Student: What surface of the target does this binder cover?

Tutor: A patch of helices and neighbouring loops on an HTH dtxR-type domain-containing protein from the Asgard group. The structures and binding effects are all predictions and may be mistaken.

Student: The target sequence, possibly a single domain, is: MEMTKALEDYLKTIYTIETERGSVGVSDIAETMNVKAPSVTTALQRLRKLGLVDYQPYQEVHLTEKGFRVASKIQERFQVLYDFLLLLGIGDEIANLDACEIEHVAHRETIACLTEFLKFMREGPRMPKWLSCFKEFQESGKFPEQCSGL

The starting 69-residue minibinder is: NSNLTYEQEKELIEFVWLLRSKLRKKGVSKEEIEKYAKIFKEIYEKYPQYDIEKMYKIHLKAVLKEVGQ

Folding the sequences together gives this model.
């Protein structure tokens, strides 16, 4: 049985709720994903069969050690994409939606390069000036005079 | 809200998950697990320069002694 996009979305949701609240119920997942409880139960049985969650009917859901590692990698990939989209000036809602979709198709090499690029931009001595220049360019379509020496 | 770097926050999430998992397997109640998880988070957030693995081991040992394990 393979991890589908839908199962990855369920696993990421479980990870988010468990790390924030310490416990995960079927109703919490159903509400968060705007789906019906039978769909959640079906996904949980599939995730259990993959060894990614500990789940029994009418009990709380917990990630296994394997499930935590898989979910945390999915969340890391999502976060890199989300942070990159925010850096570009994309709003929170669109950045969230697009990061979710891109995460499923992005190759490891792409995520690795983006991770390094974000580190370079945020830790570099010129990040505030670079970002300011980029924002002005976005607004005017012209390179600001102060940016010619970058 | 926190002064944690991304890497520090990622490690905190992992050790909190380990703490919750370990205590659950020992039969500690959900309410007590959350109490001890909150305490660990607060301590690390106050002293993020300290070795989180050592802090976790000290905290877990103290918790297990308190709950009679």
């Amino acid at each position: 049985m393979e991890m589908t996009k839908a199962l990855e979305d369920y696993l990421k949701t479980i990870y988010t709720i468990e790390t924030e609240r310490g416990s995960v119920g079927v109703s919490d997942i159903a509400e968060t994903m705007n789906v019906k409880a039978p769909s959640v139960t079906t996904a949980l049985q599939r995730l259990r069969k993959l060894g990614l969650v500990d789940y029994q009917p009418y009990q709380e859901v917990h990630l296994t050690e394997k499930g935590f590692r898989v979910a945390s990698k999915i969340q890391e990939r999502f976060q890199v994409l989300y942070d990159f989209l925010l850096l570009l000036g994309i709003g929170d809602e669109i950045a969230n939606l697009d990061a979710c979709e891109i995460e499923h198709v992005a190759h490891r090499e792409t995520i690795a390069c983006l991770t390094e690029f974000l580190k370079f931009m945020r830790e570099g001595p010129r990040m505030p000036k670079w970002l300011s220049c980029f924002k002005e360019f976005q607004e005017s379509g012209k390179f600001p005079e102060q940016c010619s020496g970058l | 809200n926190s002064n944690l770097t991304y890497e520090q926050e990622k490690e905190l999430i992992e050790f909190v998950w380990l703490l919750r998992s370990k205590l659950r397997k020992k039969g500690v109640s959900k309410e007590e697990i959350e109490k001890y998880a909150k305490i660990f988070k607060e301590i690390y957030e106050k002293y993020p320069q300290y070795d989180i693995e050592k802090m976790y081991k000290i905290h877990l040992k103290a918790v297990l002694k308190e709950v009679g394990q």

Each trial makes a substitution in the incumbent, the best binder so far. True or false: histidine in place of Trp17 weakens binding.

Tutor: True, predicted binding is far weaker. Trp17, on the binder's first helix, rests against the target's Thr64, Glu65 and Phe68. With histidine, no reliable complex emerges, suggesting that its smaller ring cannot cover this patch. Tryptophan stays.

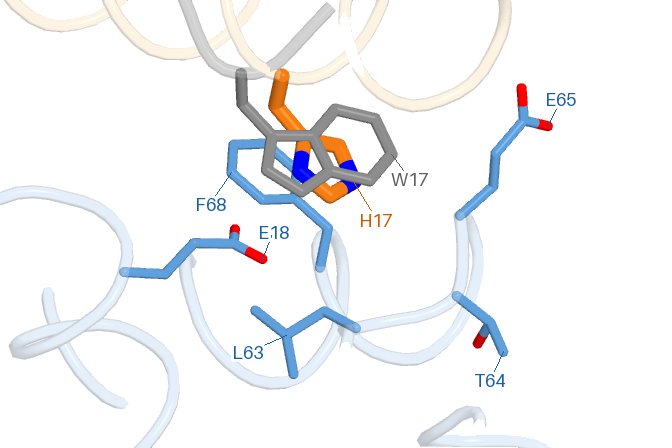
Histidine (orange) in place of Trp17 (gray), with target Glu18, Leu63, Thr64, Glu65 and Phe68 in blue. Each close-up shows one of several predicted models, with close polar atoms joined by dashes; the text goes by what most predictions agree on, which may be fewer bonds.

Student: Weaker or stronger: the binder with arginine in place of Ser21?

Tutor: Stronger, by prediction, and it becomes the incumbent. Serine has no lasting contact from this first-helix position, whereas arginine reaches the target's Asp54 for a salt bridge and hydrogen-bonds to its Leu63 backbone. Length and positive charge probably both help. Nearby, binder Trp17 gains packing against target Glu18 and Leu63, while binder Lys10 and Ile13 lose theirs against target Glu76 and Phe68, respectively.

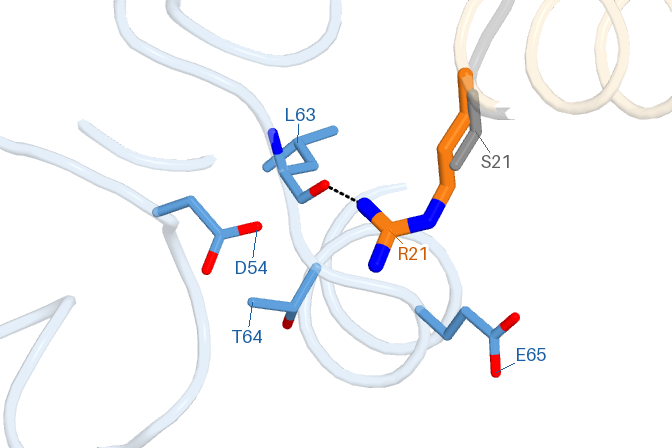
Arginine in place of Ser21, with target Asp54, Leu63, Thr64 and Glu65.

Student: What does tyrosine in place of Trp17 do to binding strength?

Tutor: Predicted strength is about unchanged, so tryptophan remains. Tyrosine gives up the hydrogen bond to target Glu18 and some packing, but still lies against Leu63, Glu65 and Phe68 and hydrogen-bonds to the target backbone from Leu63 to Glu65. Another large aromatic with a polar group apparently serves equally well.

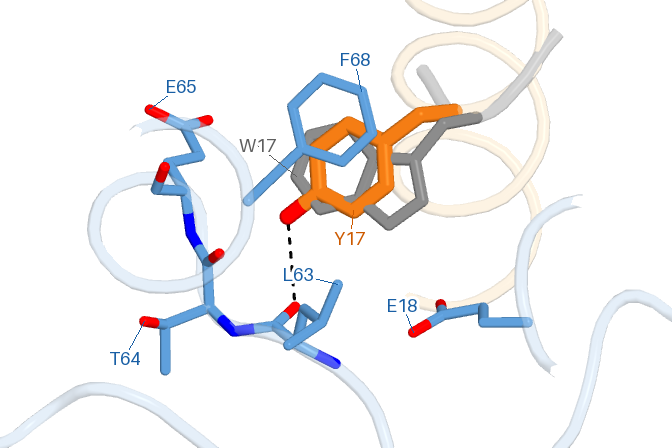
Tyrosine in place of Trp17, with target Glu18, Leu63, Thr64, Glu65 and Phe68.

Student: True or false: with aspartate in place of Arg24, the binder falls short of the incumbent.

Tutor: True, it is expected to bind less well. Arg24, on the first helix, leans on the target's His62 and hydrogen-bonds to it; aspartate only grazes it. Binder Arg21 also turns to His62, abandoning target Asp54 and Leu63, so the cost may involve both positions.

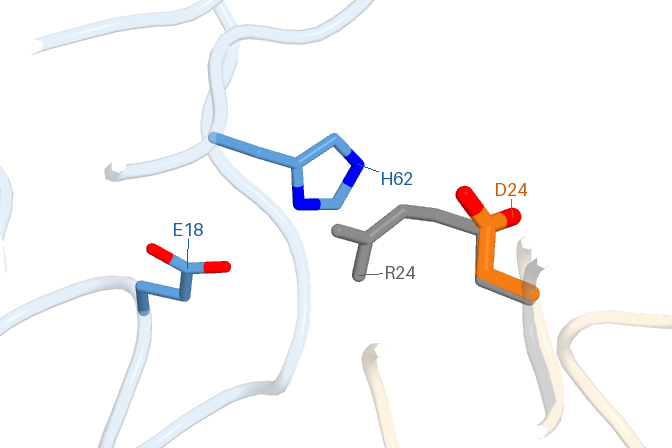
Aspartate in place of Arg24, with target Glu18 and His62.

Student: Weaker or stronger with glutamate in place of Arg20?

Tutor: Far weaker in the prediction, with no dependable placement on the target. Arg20, on the first helix, touches target Gly22 and hydrogen-bonds to the backbone of Glu18 and Thr19, near a helix's C-terminal end. Carbonyl oxygens there generally welcome a positive hydrogen-bond donor and would likely repel glutamate.

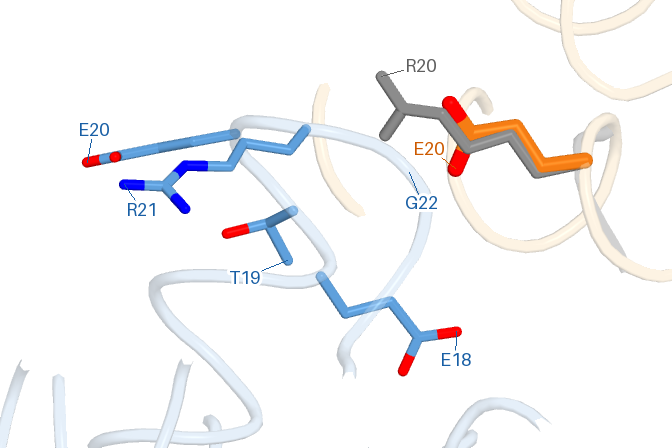
Glutamate in place of Arg20, overlaid on the earlier design's pose, with target Glu18 through Gly22.

Student: Identify the impact of alanine in place of Arg24.

Tutor: Computed binding strength drops sharply. Alanine keeps no stable contact with the target, presumably being too short to reach its His62. Binder Lys30 also loses a hydrogen bond to target Ser23.

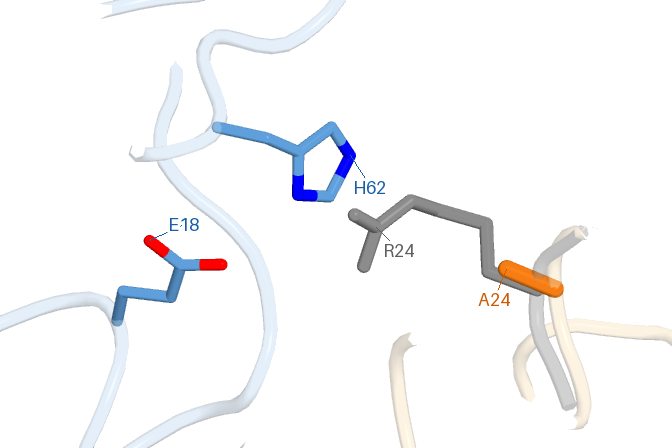
Alanine in place of Arg24, with target Glu18 and His62.

Student: True or false: methionine in place of Arg24 loosens binding.

Tutor: True, predicted binding declines, though less than with alanine. Methionine preserves the packing against target His62 but not the hydrogen bond, which suggests that both contribute. Arg24 stays.

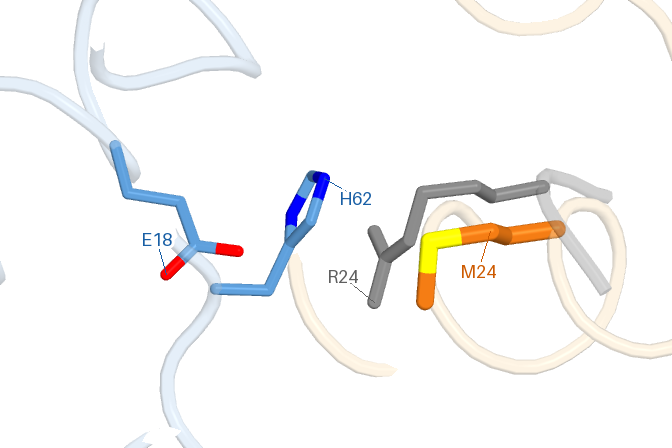
Methionine in place of Arg24, with target Glu18 and His62.

Student: Is the binder weaker or stronger with leucine in place of Trp17?

Tutor: Much weaker, as modelled. The incumbent's tryptophan spans target Glu18, Leu63, Thor64, Glu65 and Phe68, while the leucine variant finds no convincing fit. Hydrophobicity alone seems insufficient.

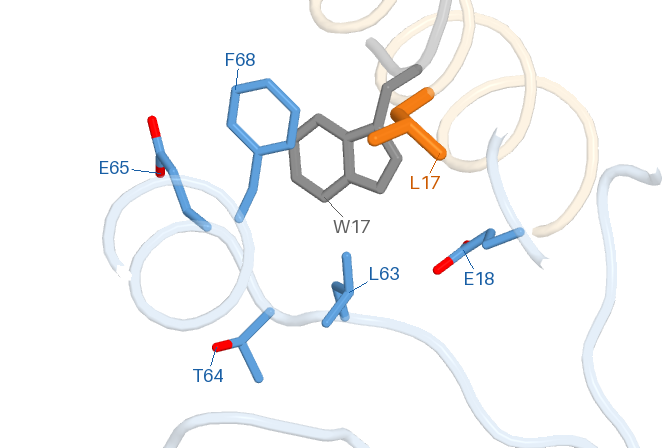
Leucine in place of Trp17, with target Glu18, Leu63, Thor64, Glu65 and Phe68.

Student: How does aspartate in place of Arg20 affect binding?

Tutor: Predicted strength falls steeply, and the binder's position becomes uncertain. Like glutamate, aspartate cannot donate arginine's hydrogen bonds to the target's Glu18 and Thr19 backbone, and its charge probably adds a penalty.

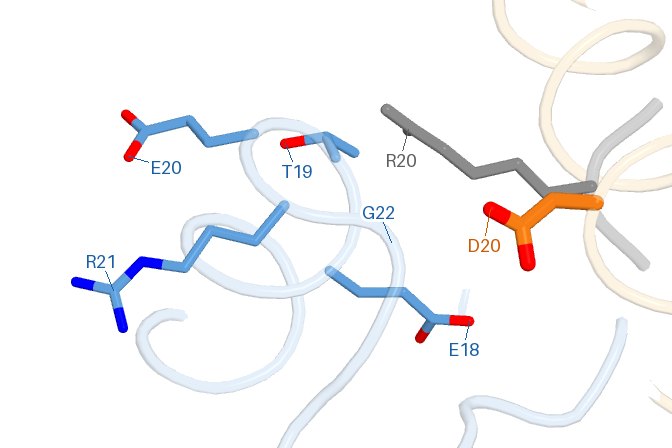
Aspartate in place of Arg20, with target Glu18 through Gly22.

Student: True or false: with tyrosine in place of His59, the binder no longer binds as well as the incumbent.

Tutor: False; it is predicted to bind better, and Tyr59 joins Arg21 in the new incumbent. Neither histidine nor tyrosine steadily touches the target from this third-helix position. Binder Lys10 regains packing against target Glu76, but the contacts do not really explain the gain.

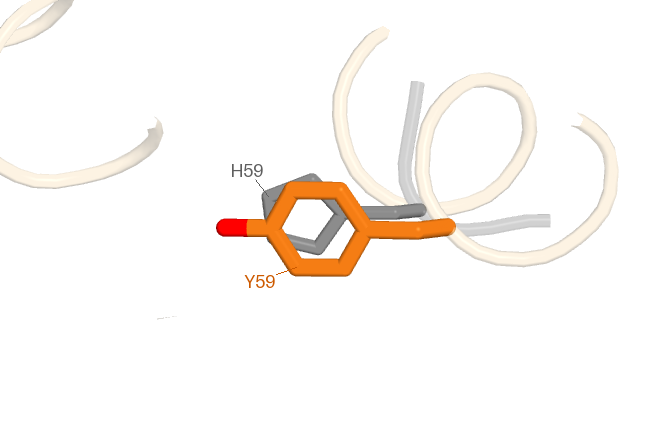
Tyrosine in place of His59, with no target residue close enough to show.

Student: Weaker or stronger: tyrosine in place of Arg20?

Tutor: Far weaker, the prediction says. The ring lies against the target's Thr19, Arg21 and Gly22, but the backbone hydrogen bonds disappear, and packing seems a poor replacement. The binder's own Arg21 also loses its salt bridge to target Asp54, although binder Arg24 gains one with target Glu18.

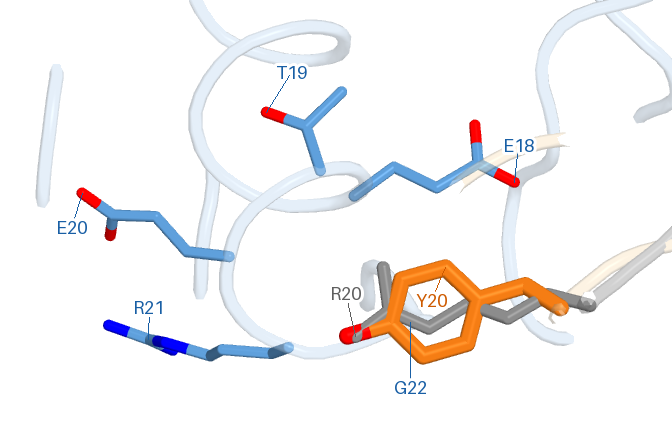
Tyrosine in place of Arg20, with target Glu18 through Gly22.

Student: What is the impact of tryptophan in place of Glu34?

Tutor: Modelled binding strength decreases greatly, so glutamate stays. From the second helix, it only brushes the target's Arg21 and Gly22, and tryptophan brushes just that arginine. So small a contact change leaves the loss unexplained.

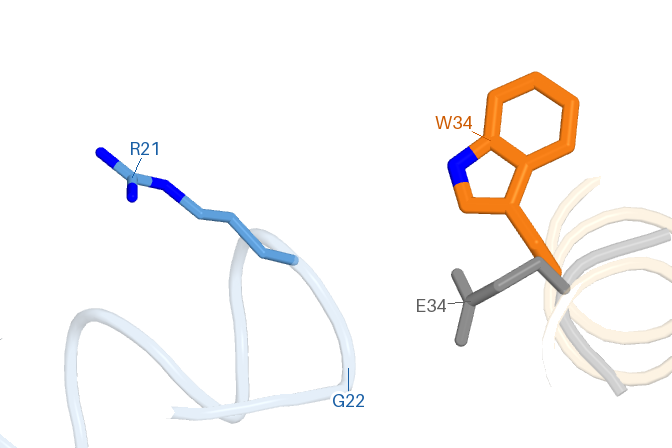
Tryptophan in place of Glu34, with target Arg21 and Gly22.

Student: True or false: arginine in place of Lys10 weakens binding.

Tutor: False; it is expected to bind about as well. Either positive side chain reaches from the first helix to lie against target Glu76 and form a salt bridge. The incumbent keeps lysine.

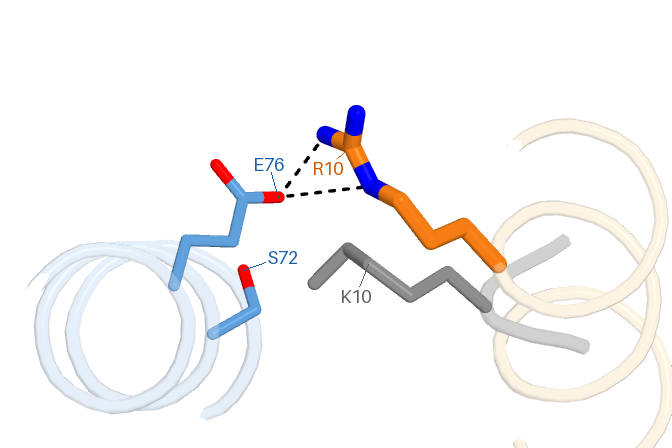
Arginine in place of Lys10, with target Ser72 and Glu76.

Student: Weaker or stronger with glutamine in place of the binder's Arg21?

Tutor: Weaker, as computed. Arginine pairs with target Asp54, bonds to the Leu63 backbone and touches Glu65. Shorter, neutral glutamine merely skims target Glu18, His62 and Leu63, and binder Arg24 loses its hydrogen bond to His62. This trial again points to reach and charge.

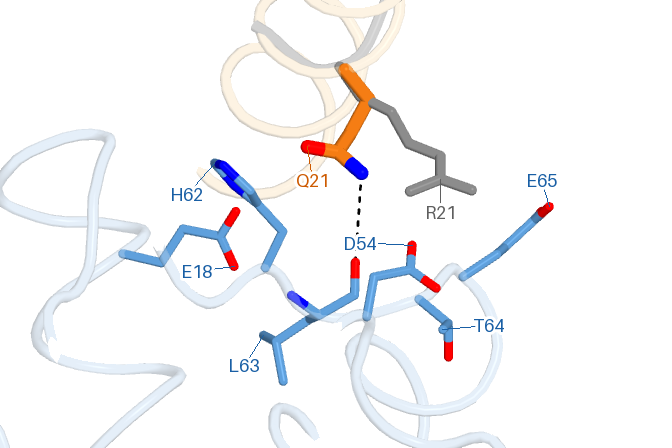
Glutamine in place of binder Arg21, with target residues including Asp54, His62 and Leu63.

Student: Identify the effect of tyrosine in place of Glu14.

Tutor: Predicted binding strength increases, and the substitution enters the incumbent. Both side chains meet target Phe68 from the first helix, but an aromatic ring is plausibly a better neighbour for it than a carboxylate. Binder Ile13 also regains contact with Phe68.

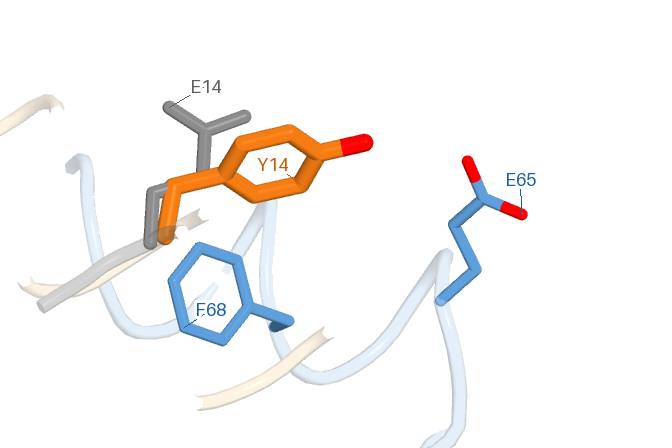
Tyrosine in place of Glu14, with target Glu65 and Phe68.

Student: True or false: with methionine in place of Arg20, the binder trails the incumbent.

Tutor: True, it is predicted to bind less well. Methionine hardly reaches target Gly22 and makes none of arginine's backbone hydrogen bonds. New packing between binder Arg21 and target Thr64 apparently fails to compensate.

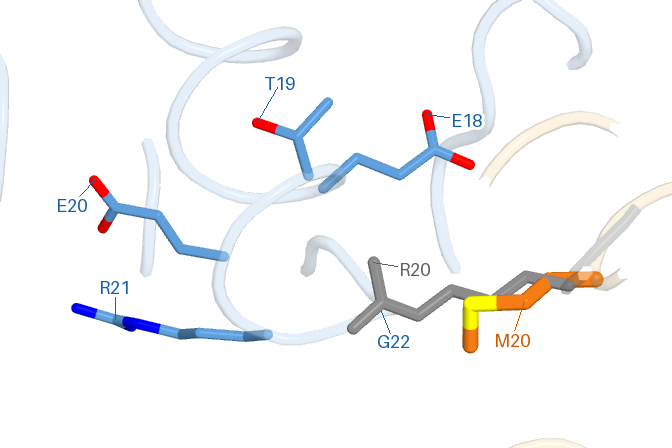
Methionine in place of Arg20, with target Glu18 through Gly22.

Student: Weaker or stronger: glutamine in place of Lys10?

Tutor: Neither; computed binding is about the same, and lysine stays. The salt bridge to target Glu76 gives way to a faint touch on target Tyr15, suggesting that this bridge contributes little.

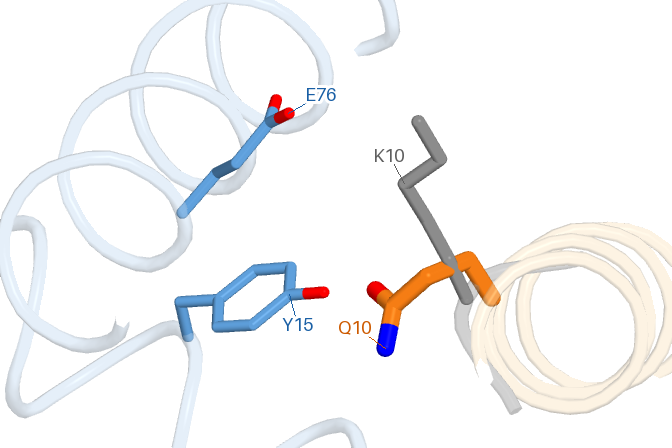
Glutamine in place of Lys10, with target Tyr15 and Glu76.

Student: How does isoleucine in place of Trp17 change binding strength?

Tutor: It decreases greatly in the prediction. Tryptophan's broad contact with target Glu18, Leu63, Thor64, Glu65 and Phe68 gives way to no trustworthy arrangement. Like leucine and histidine, isoleucine probably offers too little surface.

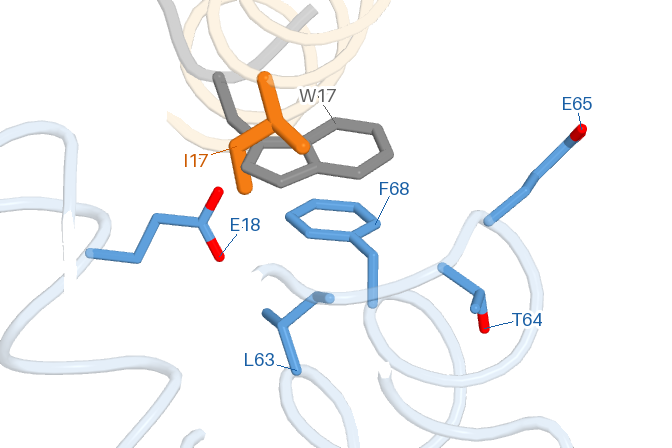
Isoleucine in place of Trp17, with target Glu18, Leu63, Thor64, Glu65 and Phe68.

Student: Which design comes out best overall?

Tutor: The one carrying Tyr14, Arg21 and Tyr59. It is predicted to bind far better than the starting design, with a confidently modelled interface. Its sequence is: NSNLTYEQEKELIYFVWLLRRKLRKKGVSKEEIEKYAKIFKEIYEKYPQYDIEKMYKIYLKAVLKEVGQ

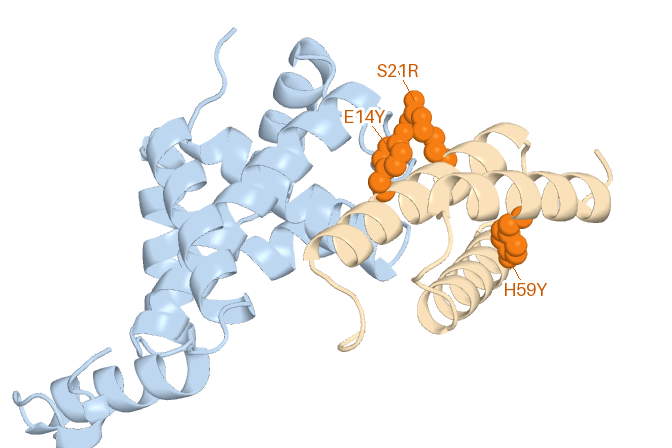
The final complex, with the target pale blue, the binder pale orange and the side chains that differ from the start as orange spheres.

Student: What does this target want from a binder?

Tutor: The predictions favor a first helix presenting aromatics and arginines. Position 17 needs a large aromatic, tryptophan or tyrosine, against target Leu63, Glu65 and Phe68, with binder Tyr14 also covering Phe68. Arginine is preferred at 20 for the target's Glu18 and Thr19 backbone, at 21 for its Asp54 and Leu63, and at 24 for its His62.

Binder Ile13 touches target Thr19 and Phe68, and binder Lys30 pairs with target Glu60, but no trial tests either. Position 10 accepts lysine, arginine or glutamine, and tyrosine is favored at 59 for unclear reasons. The predictions argue against histidine or aliphatic side chains at 17, tryptophan at 34, and trading those three arginines for side chains that lose their hydrogen bonds, especially acids or tyrosine at 20 and alanine at 24.